Substitutions in a minibinder for a Yoonia sediminilitoris protein

The target was the transferrin-binding protein B C-lobe/N-lobe beta barrel domain-containing protein of Yoonia sediminilitoris.

Target sequence: MVVPTMRKTQFHMTDILPATLLCLSLLSLSGCGSGGSDEQLTVGNITDQYLSLAEKIDSSALAPASDIPTTGSANYSGYVNTFVDTQSFGDGLIVGDLSLRIGFSGDGEVEGKVDDFVFIDLQDNSNNLPPRSDPVLSLDGRLNISGGSITRATRTNPTQFQANLAGGITLPPSISGADSDATAQVAGKMNGDFVEGGVRGSIVATSAVPGLPGVPLDGSFGAERD

Starting binder sequence: MEDLDFDISGFTEEEKEVLKEIFEKSKDKIIKLKELFEEGSSESSFEFVKLINEIADEMFKDQPNLSSKEYSKKYSDVIKVLMKLFK

The two are predicted to dock like this:
Amino acid sequence: MVVPTMRKTQFHMTDILPATLLCLSLLSLSGCGSGGSDEQLTVGNITDQYLSLAEKIDSSALAPASDIPTTGSANYSGYVNTFVDTQSFGDGLIVGDLSLRIGFSGDGEVEGKVDDFVFIDLQDNSNNLPPRSDPVLSLDGRLNISGGSITRATRTNPTQFQANLAGGITLPPSISGADSDATAQVAGKMNGDFVEGGVRGSIVATSAVPGLPGVPLDGSFGAERD
Amino acid sequence: MEDLDFDISGFTEEEKEVLKEIFEKSKDKIIKLKELFEEGSSESSFEFVKLINEIADEMFKDQPNLSSKEYSKKYSDVIKVLMKLFK
Repeated sequence: MVVPTMRKTQFHMTDILPATLLCLSLLSLSGCGSGGSDEQLTVGNITDQYLSLAEKIDSSALAPASDIPTTGSANYSGYVNTFVDTQSFGDGLIVGDLSLRIGFSGDGEVEGKVDDFVFIDLQDNSNNLPPRSDPVLSLDGRLNISGGSITRATRTNPTQFQANLAGGITLPPSISGADSDATAQVAGKMNGDFVEGGVRGSIVATSAVPGLPGVPLDGSFGAERD
Repeated sequence: MEDLDFDISGFTEEEKEVLKEIFEKSKDKIIKLKELFEEGSSESSFEFVKLINEIADEMFKDQPNLSSKEYSKKYSDVIKVLMKLFK
């Protein structure tokens, strides 16, 4: 009966079993920016870029409270992976490059950005990524991470952090259903845990293209300490 | 809720309980959400998504002991109920 909600399967980057490929598949991350060249990015390029990091972060133990600084700051680099469950977008993933700075003094600070977005079309097959050779669509946009804080461990909870996300992702008509390129306004929350060598957690957000209904964005992130 | 002319016949009982609490805590913000939704401009869309977050924050400001996973789940539930309300 109700079918439009079949996108309930959460995608974790670790649900894919590709081996890390050779260095050329990673050019999109380098300062050389092969992502700015004529070469078309594929699903395989994106998974090779982030999957090893995702597996490392997902398997890492929570950091004990004594390992989490109370002064100074640290930078983290990684990914955001969100599932798009909307008639307007089709079924897809929006994957972005995550940069975080966490300041540890007092109640803490969490700031950063997500950019270099790609869209991976899942069509009607939300349980599986498309073939590695399939192209992905680069999207313009930036989300800013700000207003965050650290909640130190209690008897019942580990040390955690949270932050706000806000910004825009520009979508072509083929994704949004709008008449022309349109910026989806995005706002939401990042909630994270500290793990050995990095951070991980969830993204929960709302997006809206002007004149169209809003769409939830749910996902995850992972990042390793620089 | 009845004063704002929303059709909630498609909501589950759990969703109705979430919505009731939202209206108790954030009625003025729900009125504003409706205005922003009806305007439909780029600027109003940004304010709409921002206000959704503010409503969700109000729902959980007095619950400091939630784990990150519990908080994310509850936050997502509020967002989904609000999106369902404005379709």

All structures and outcomes came from a prediction model, with no laboratory measurement.

1. Ser76Gln seemed to leave predicted affinity intact. In binder helix 3, serine had rested against target Val204 and hydrogen-bonded to Asp218, whereas glutamine only lay against Asp218. That hydrogen bond was apparently dispensable, and the starting design remained the current lead.

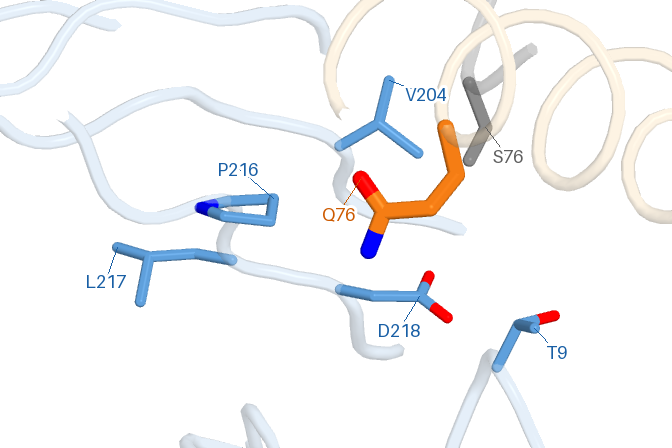
Ser76Gln, with the old side chain gray, the new one orange, and target residues including Val204 and Asp218 blue. Dashes in these pictures mark polar contacts in a single prediction; only those that persist from model to model count as bonds in the text.

2. With Phe46Tyr engineered into the binder, the target was predicted to find it an essentially unchanged partner. Either ring at this helix 2 position leaned on target Gln185, and the added hydroxyl found no new partner. The swap was not kept.

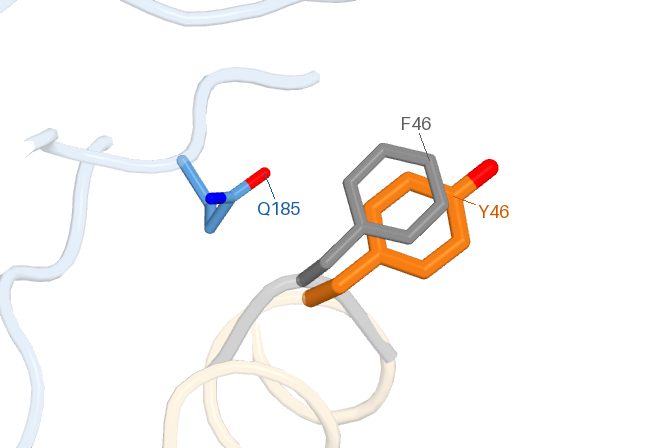
Phe46Tyr beside target Gln185.

3. When it came to Lys50Phe+Asp57Phe+Asn65Gly, predicted binding got far worse. Binder Lys50 had grazed target Ala187, Asp57 had formed a salt bridge with target Lys189, and the Asn65 backbone had hydrogen-bonded to target Asn157. The mutant could not be placed reliably and was dropped. Removing the charge pair may have contributed, but no swap was tested alone.

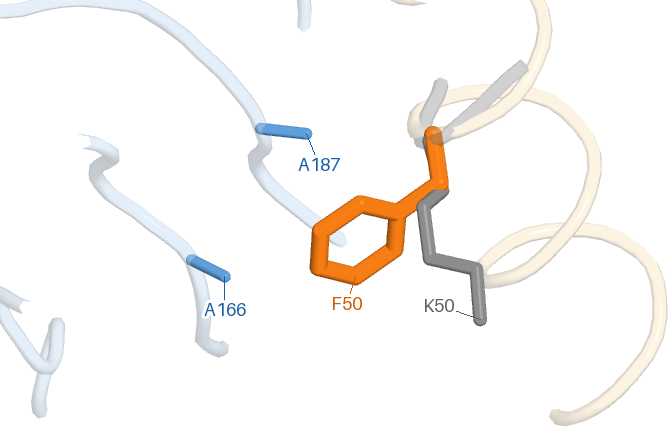
Lys50Phe near target Ala166 and Ala187.

4. Per the model, Tyr75Gln boosted affinity greatly. In helix 3, tyrosine had lain against target Lys189 and Val204; glutamine kept the Lys189 contact and hydrogen-bonded to Asn191. Binder Ser68 gained hydrogen bonds to target Asp193 and the Gly192 backbone, while binder Ser72 lost one to target Ser202. The slimmer amide plausibly let the helix settle against this polar patch. This mutant became the current lead.

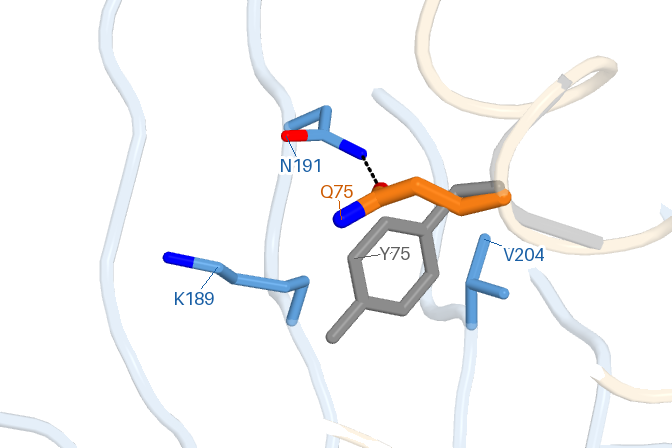
Tyr75Gln with target Lys189, Asn191 and Val204.

5. The Lys50Gln mutant outperformed the current lead in predicted binding and replaced it. In helix 2, lysine had only brushed target Ala187, whereas glutamine sat against it, and binder Tyr71 gained contact with target Gln162. A neutral side chain may have been easier to seat beside alanine's methyl group.

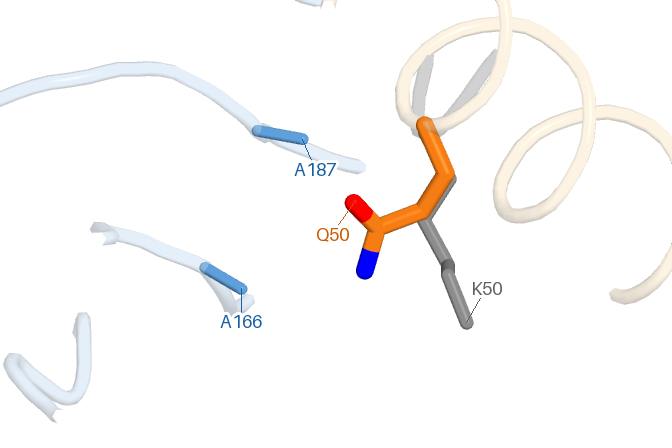
Lys50Gln near target Ala166 and Ala187.

6. Leu66Val seemed to diminish predicted affinity and was discarded. This loop position kept its backbone hydrogen bond to target Gln160, and the backbone of binder Ser67 gained one to target Asn157, so the contacts did not explain the decline.

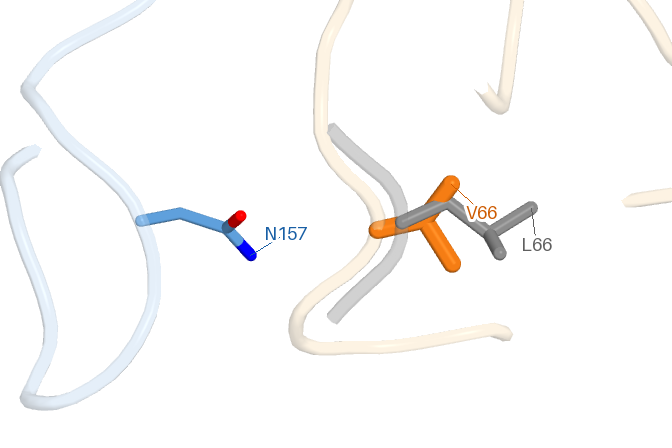
Leu66Val near target Asn157.

7. With Phe48Arg+Leu66Gln+Lys73Val built in, the binder was expected to be a far looser partner. Phe48 in helix 2 had skimmed target Ala208, the Leu66 backbone had bonded to target Gln160, and Lys73 in helix 3 had made no lasting contact. No trustworthy binding arrangement emerged, leaving the cause unresolved, and none of the swaps was kept.

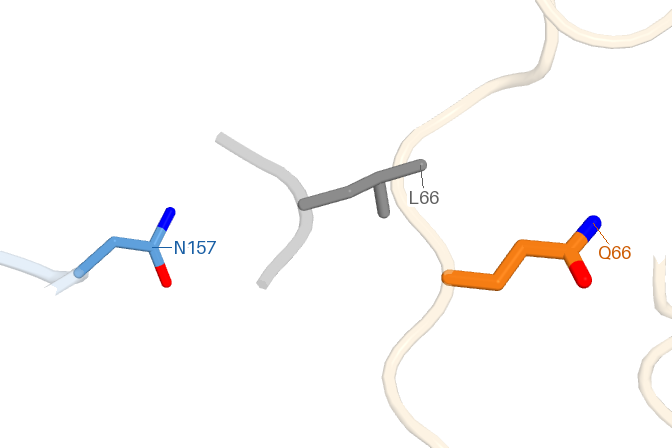
Leu66Gln, overlaid on the earlier design's pose, near target Asn157.

8. As for Ser72Leu, modelled binding got far worse. This helix 3 serine had hydrogen-bonded to target Asn191; leucine instead pressed against Lys189, Ser202 and Val204. Among other shifts, binder Asn53 gained a hydrogen bond to the target Ala187 backbone, but binder Asn65 lost its bond to target Asn157. The site probably needed a small polar residue, and serine stayed.

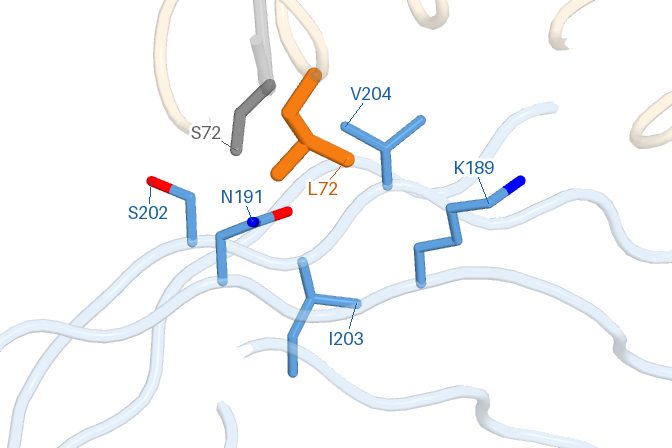
Ser72Leu among target Lys189, Asn191, Ser202 and Val204.

9. According to the model, Glu15Arg probably did not alter affinity. Glutamate in helix 1 had no consistent contact, and arginine scarcely reached target Thr14, suggesting a position too peripheral for charge reversal to matter. The swap was set aside.

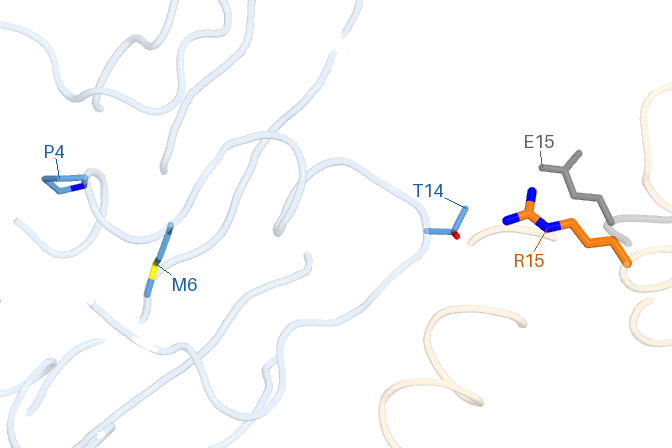
Glu15Arg near target Pro4, Met6 and Thr14.

10. The Gln50Ser+Ser76Arg+Lys80Arg mutant paralleled the current lead in computed binding and was not adopted. Binder Arg76 replaced a hydrogen bond to target Asp218 with a salt bridge and touched Val204. Binder residue 80 moved from target Thr9 to Phe11 and also paired with Asp218. Binder Ser50, however, retained little contact with target Ala187, so gains and losses may have cancelled.

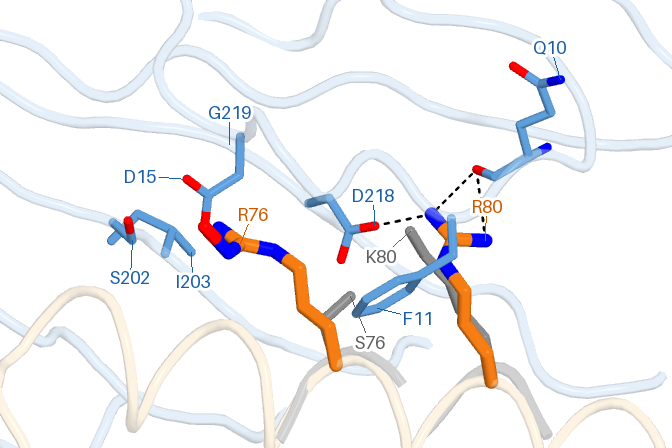
Ser76Arg+Lys80Arg with target Phe11, Asp15, Ser202 and Asp218.

11. Lys87Asp appeared to leave modelled affinity intact. The binder's terminal lysine had at most grazed target Pro213, and aspartate made no persistent contact, so charge there seemed unimportant. Lysine was retained.

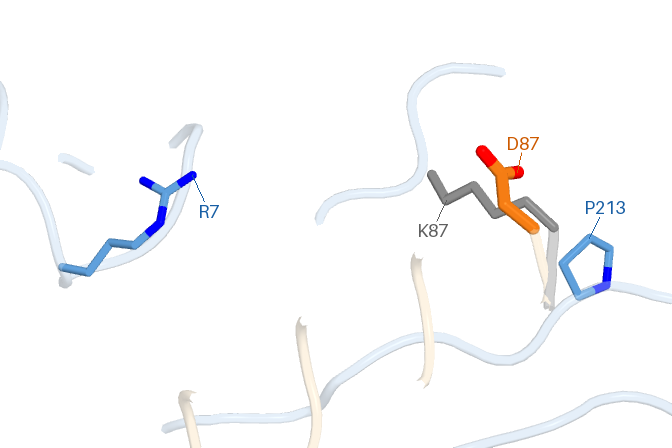
Lys87Asp near target Arg7 and Pro213.

12. With Val49Ile introduced, the target was predicted to find the binder a much looser partner. Valine in helix 2 had nestled against target Gln185 to Ala187 and Thr206 to Ala208; isoleucine lost Ser207 and Ala208. Although binder Asn53 gained a hydrogen bond, the backbone bonds from binder Gly40 and Leu66 to target Gly211 and Gln160 disappeared. The extra carbon may have propped the helix away from the sheet, and valine stayed.

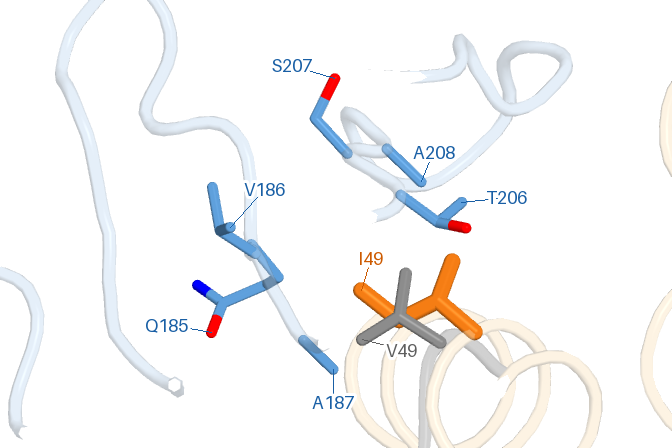
Val49Ile against target Gln185 to Ala187 and Thr206 to Ala208.

13. When it came to Met83Leu, predicted binding got better. In helix 3, leucine preserved methionine's contacts with target Thr206, Gly214 and Pro216 and added Val215, though binder Ile79 lost touch with target Pro216. The branched, less flexible side chain perhaps fitted this largely nonpolar patch more snugly. The mutant became the current lead.

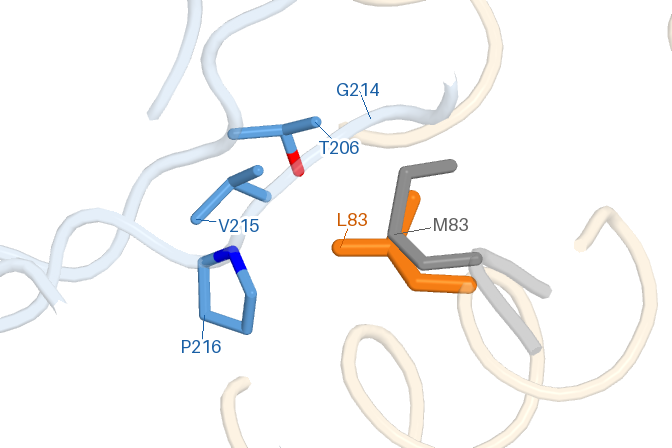
Met83Leu with target Thr206, Gly214, Val215 and Pro216.

14. Per the model, Ser42Glu+Val49Ala+Lys87Gln probably did not change affinity, and it was not carried forward. Binder Ala49 kept only target Thr206 among valine's partners. Binder Glu42, however, turned faint contacts with target Gln185 and Pro210 into firm ones, hydrogen-bonding to Gln185, while binder Gln87 merely brushed target Pro213 and Gly214. Binder Ser45 and Phe46 also reached target Ala208 and Ala166, respectively, so neighbors may have compensated for the smaller residue.

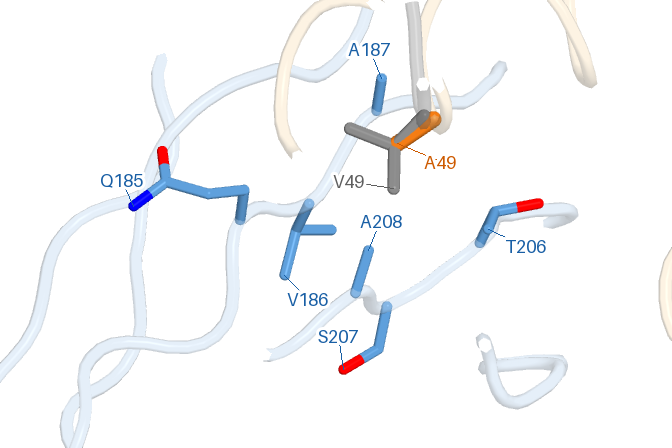
Val49Ala facing target Gln185 to Ala187 and Thr206 to Ala208.

15. The Ser41Thr+Asn53Asp+Phe60Leu mutant surpassed the current lead in predicted binding and took its place. In helix 2, Asp53 still lay against target Gly188 but traded asparagine's hydrogen bond to that backbone for a salt bridge with Lys189. Binder residue 41 still only skimmed target Pro210, and binder residue 60 remained without stable contact. The new charge pair was a plausible cause, but it was not isolated.

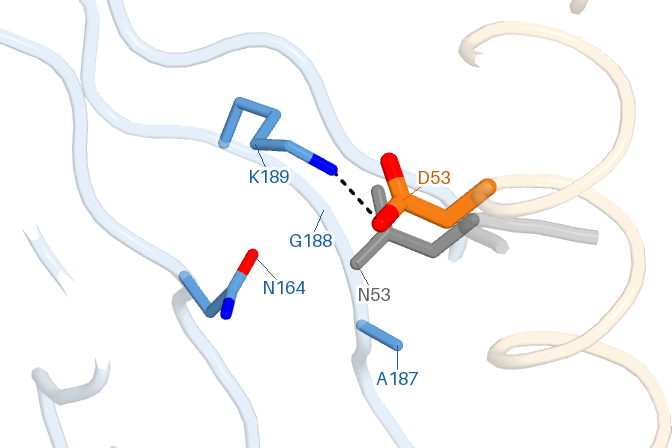
Asn53Asp with target Asn164, Ala187, Gly188 and Lys189.

16. Ser42Glu+Asp57Glu+Asn65Asp seemed to leave computed affinity intact. The three positions kept, respectively, their hydrogen bond to target Gln185, salt bridge with Lys189 and backbone bond to Asn157. Binder Gln75 gained a hydrogen bond to the target Val204 backbone without evident benefit, and the swaps were not kept.

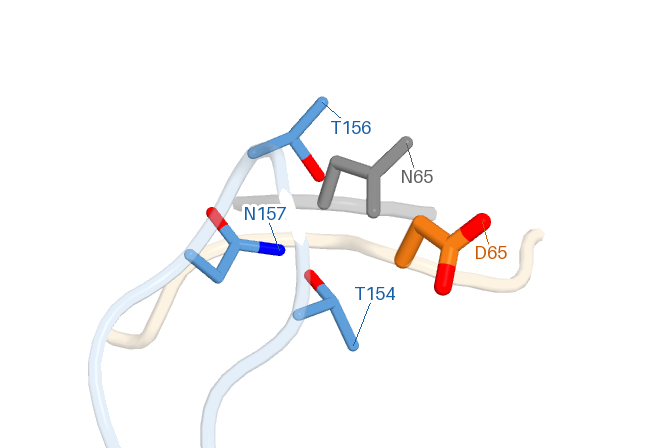
Asn65Asp near target Thr154, Thr156 and Asn157.

The best design was mutant 15, which carried Ser41Thr+Lys50Gln+Asn53Asp+Phe60Leu+Tyr75Gln+Met83Leu. Its interface was confidently modelled, and its predicted binding far exceeded that of the starting design.

Final binder sequence: MEDLDFDISGFTEEEKEVLKEIFEKSKDKIIKLKELFEEGTSESSFEFVQLIDEIADEMLKDQPNLSSKEYSKKQSDVIKVLLKLFK

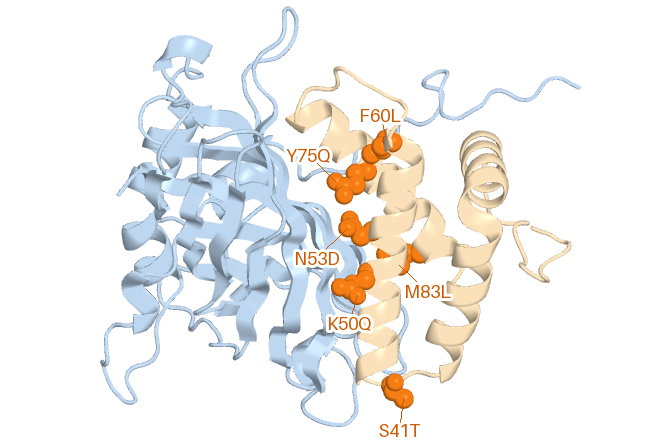
The final complex, with the target pale blue, the binder pale orange and side chains differing from the start as orange spheres.

Overall, the predictions favored binder helices 2 and 3 lying closely against the target's strands, supported by backbone hydrogen bonds from the loops. On helix 2, they favored compact Val49 against target Gln185 to Ala187 and Thr206 to Ala208, neutral Gln50, and acidic residues at 53 and 57 facing target Lys189. On helix 3, they favored polar Ser68, Ser72 and Gln75 around target Asn191, with nonpolar Leu83 against target Val215 and Pro216. Binder positions 15, 42, 46, 76 and 87 tolerated the swaps tried. The predictions argued against extra nonpolar bulk at 49 or 72, tyrosine at 75 and valine at 66.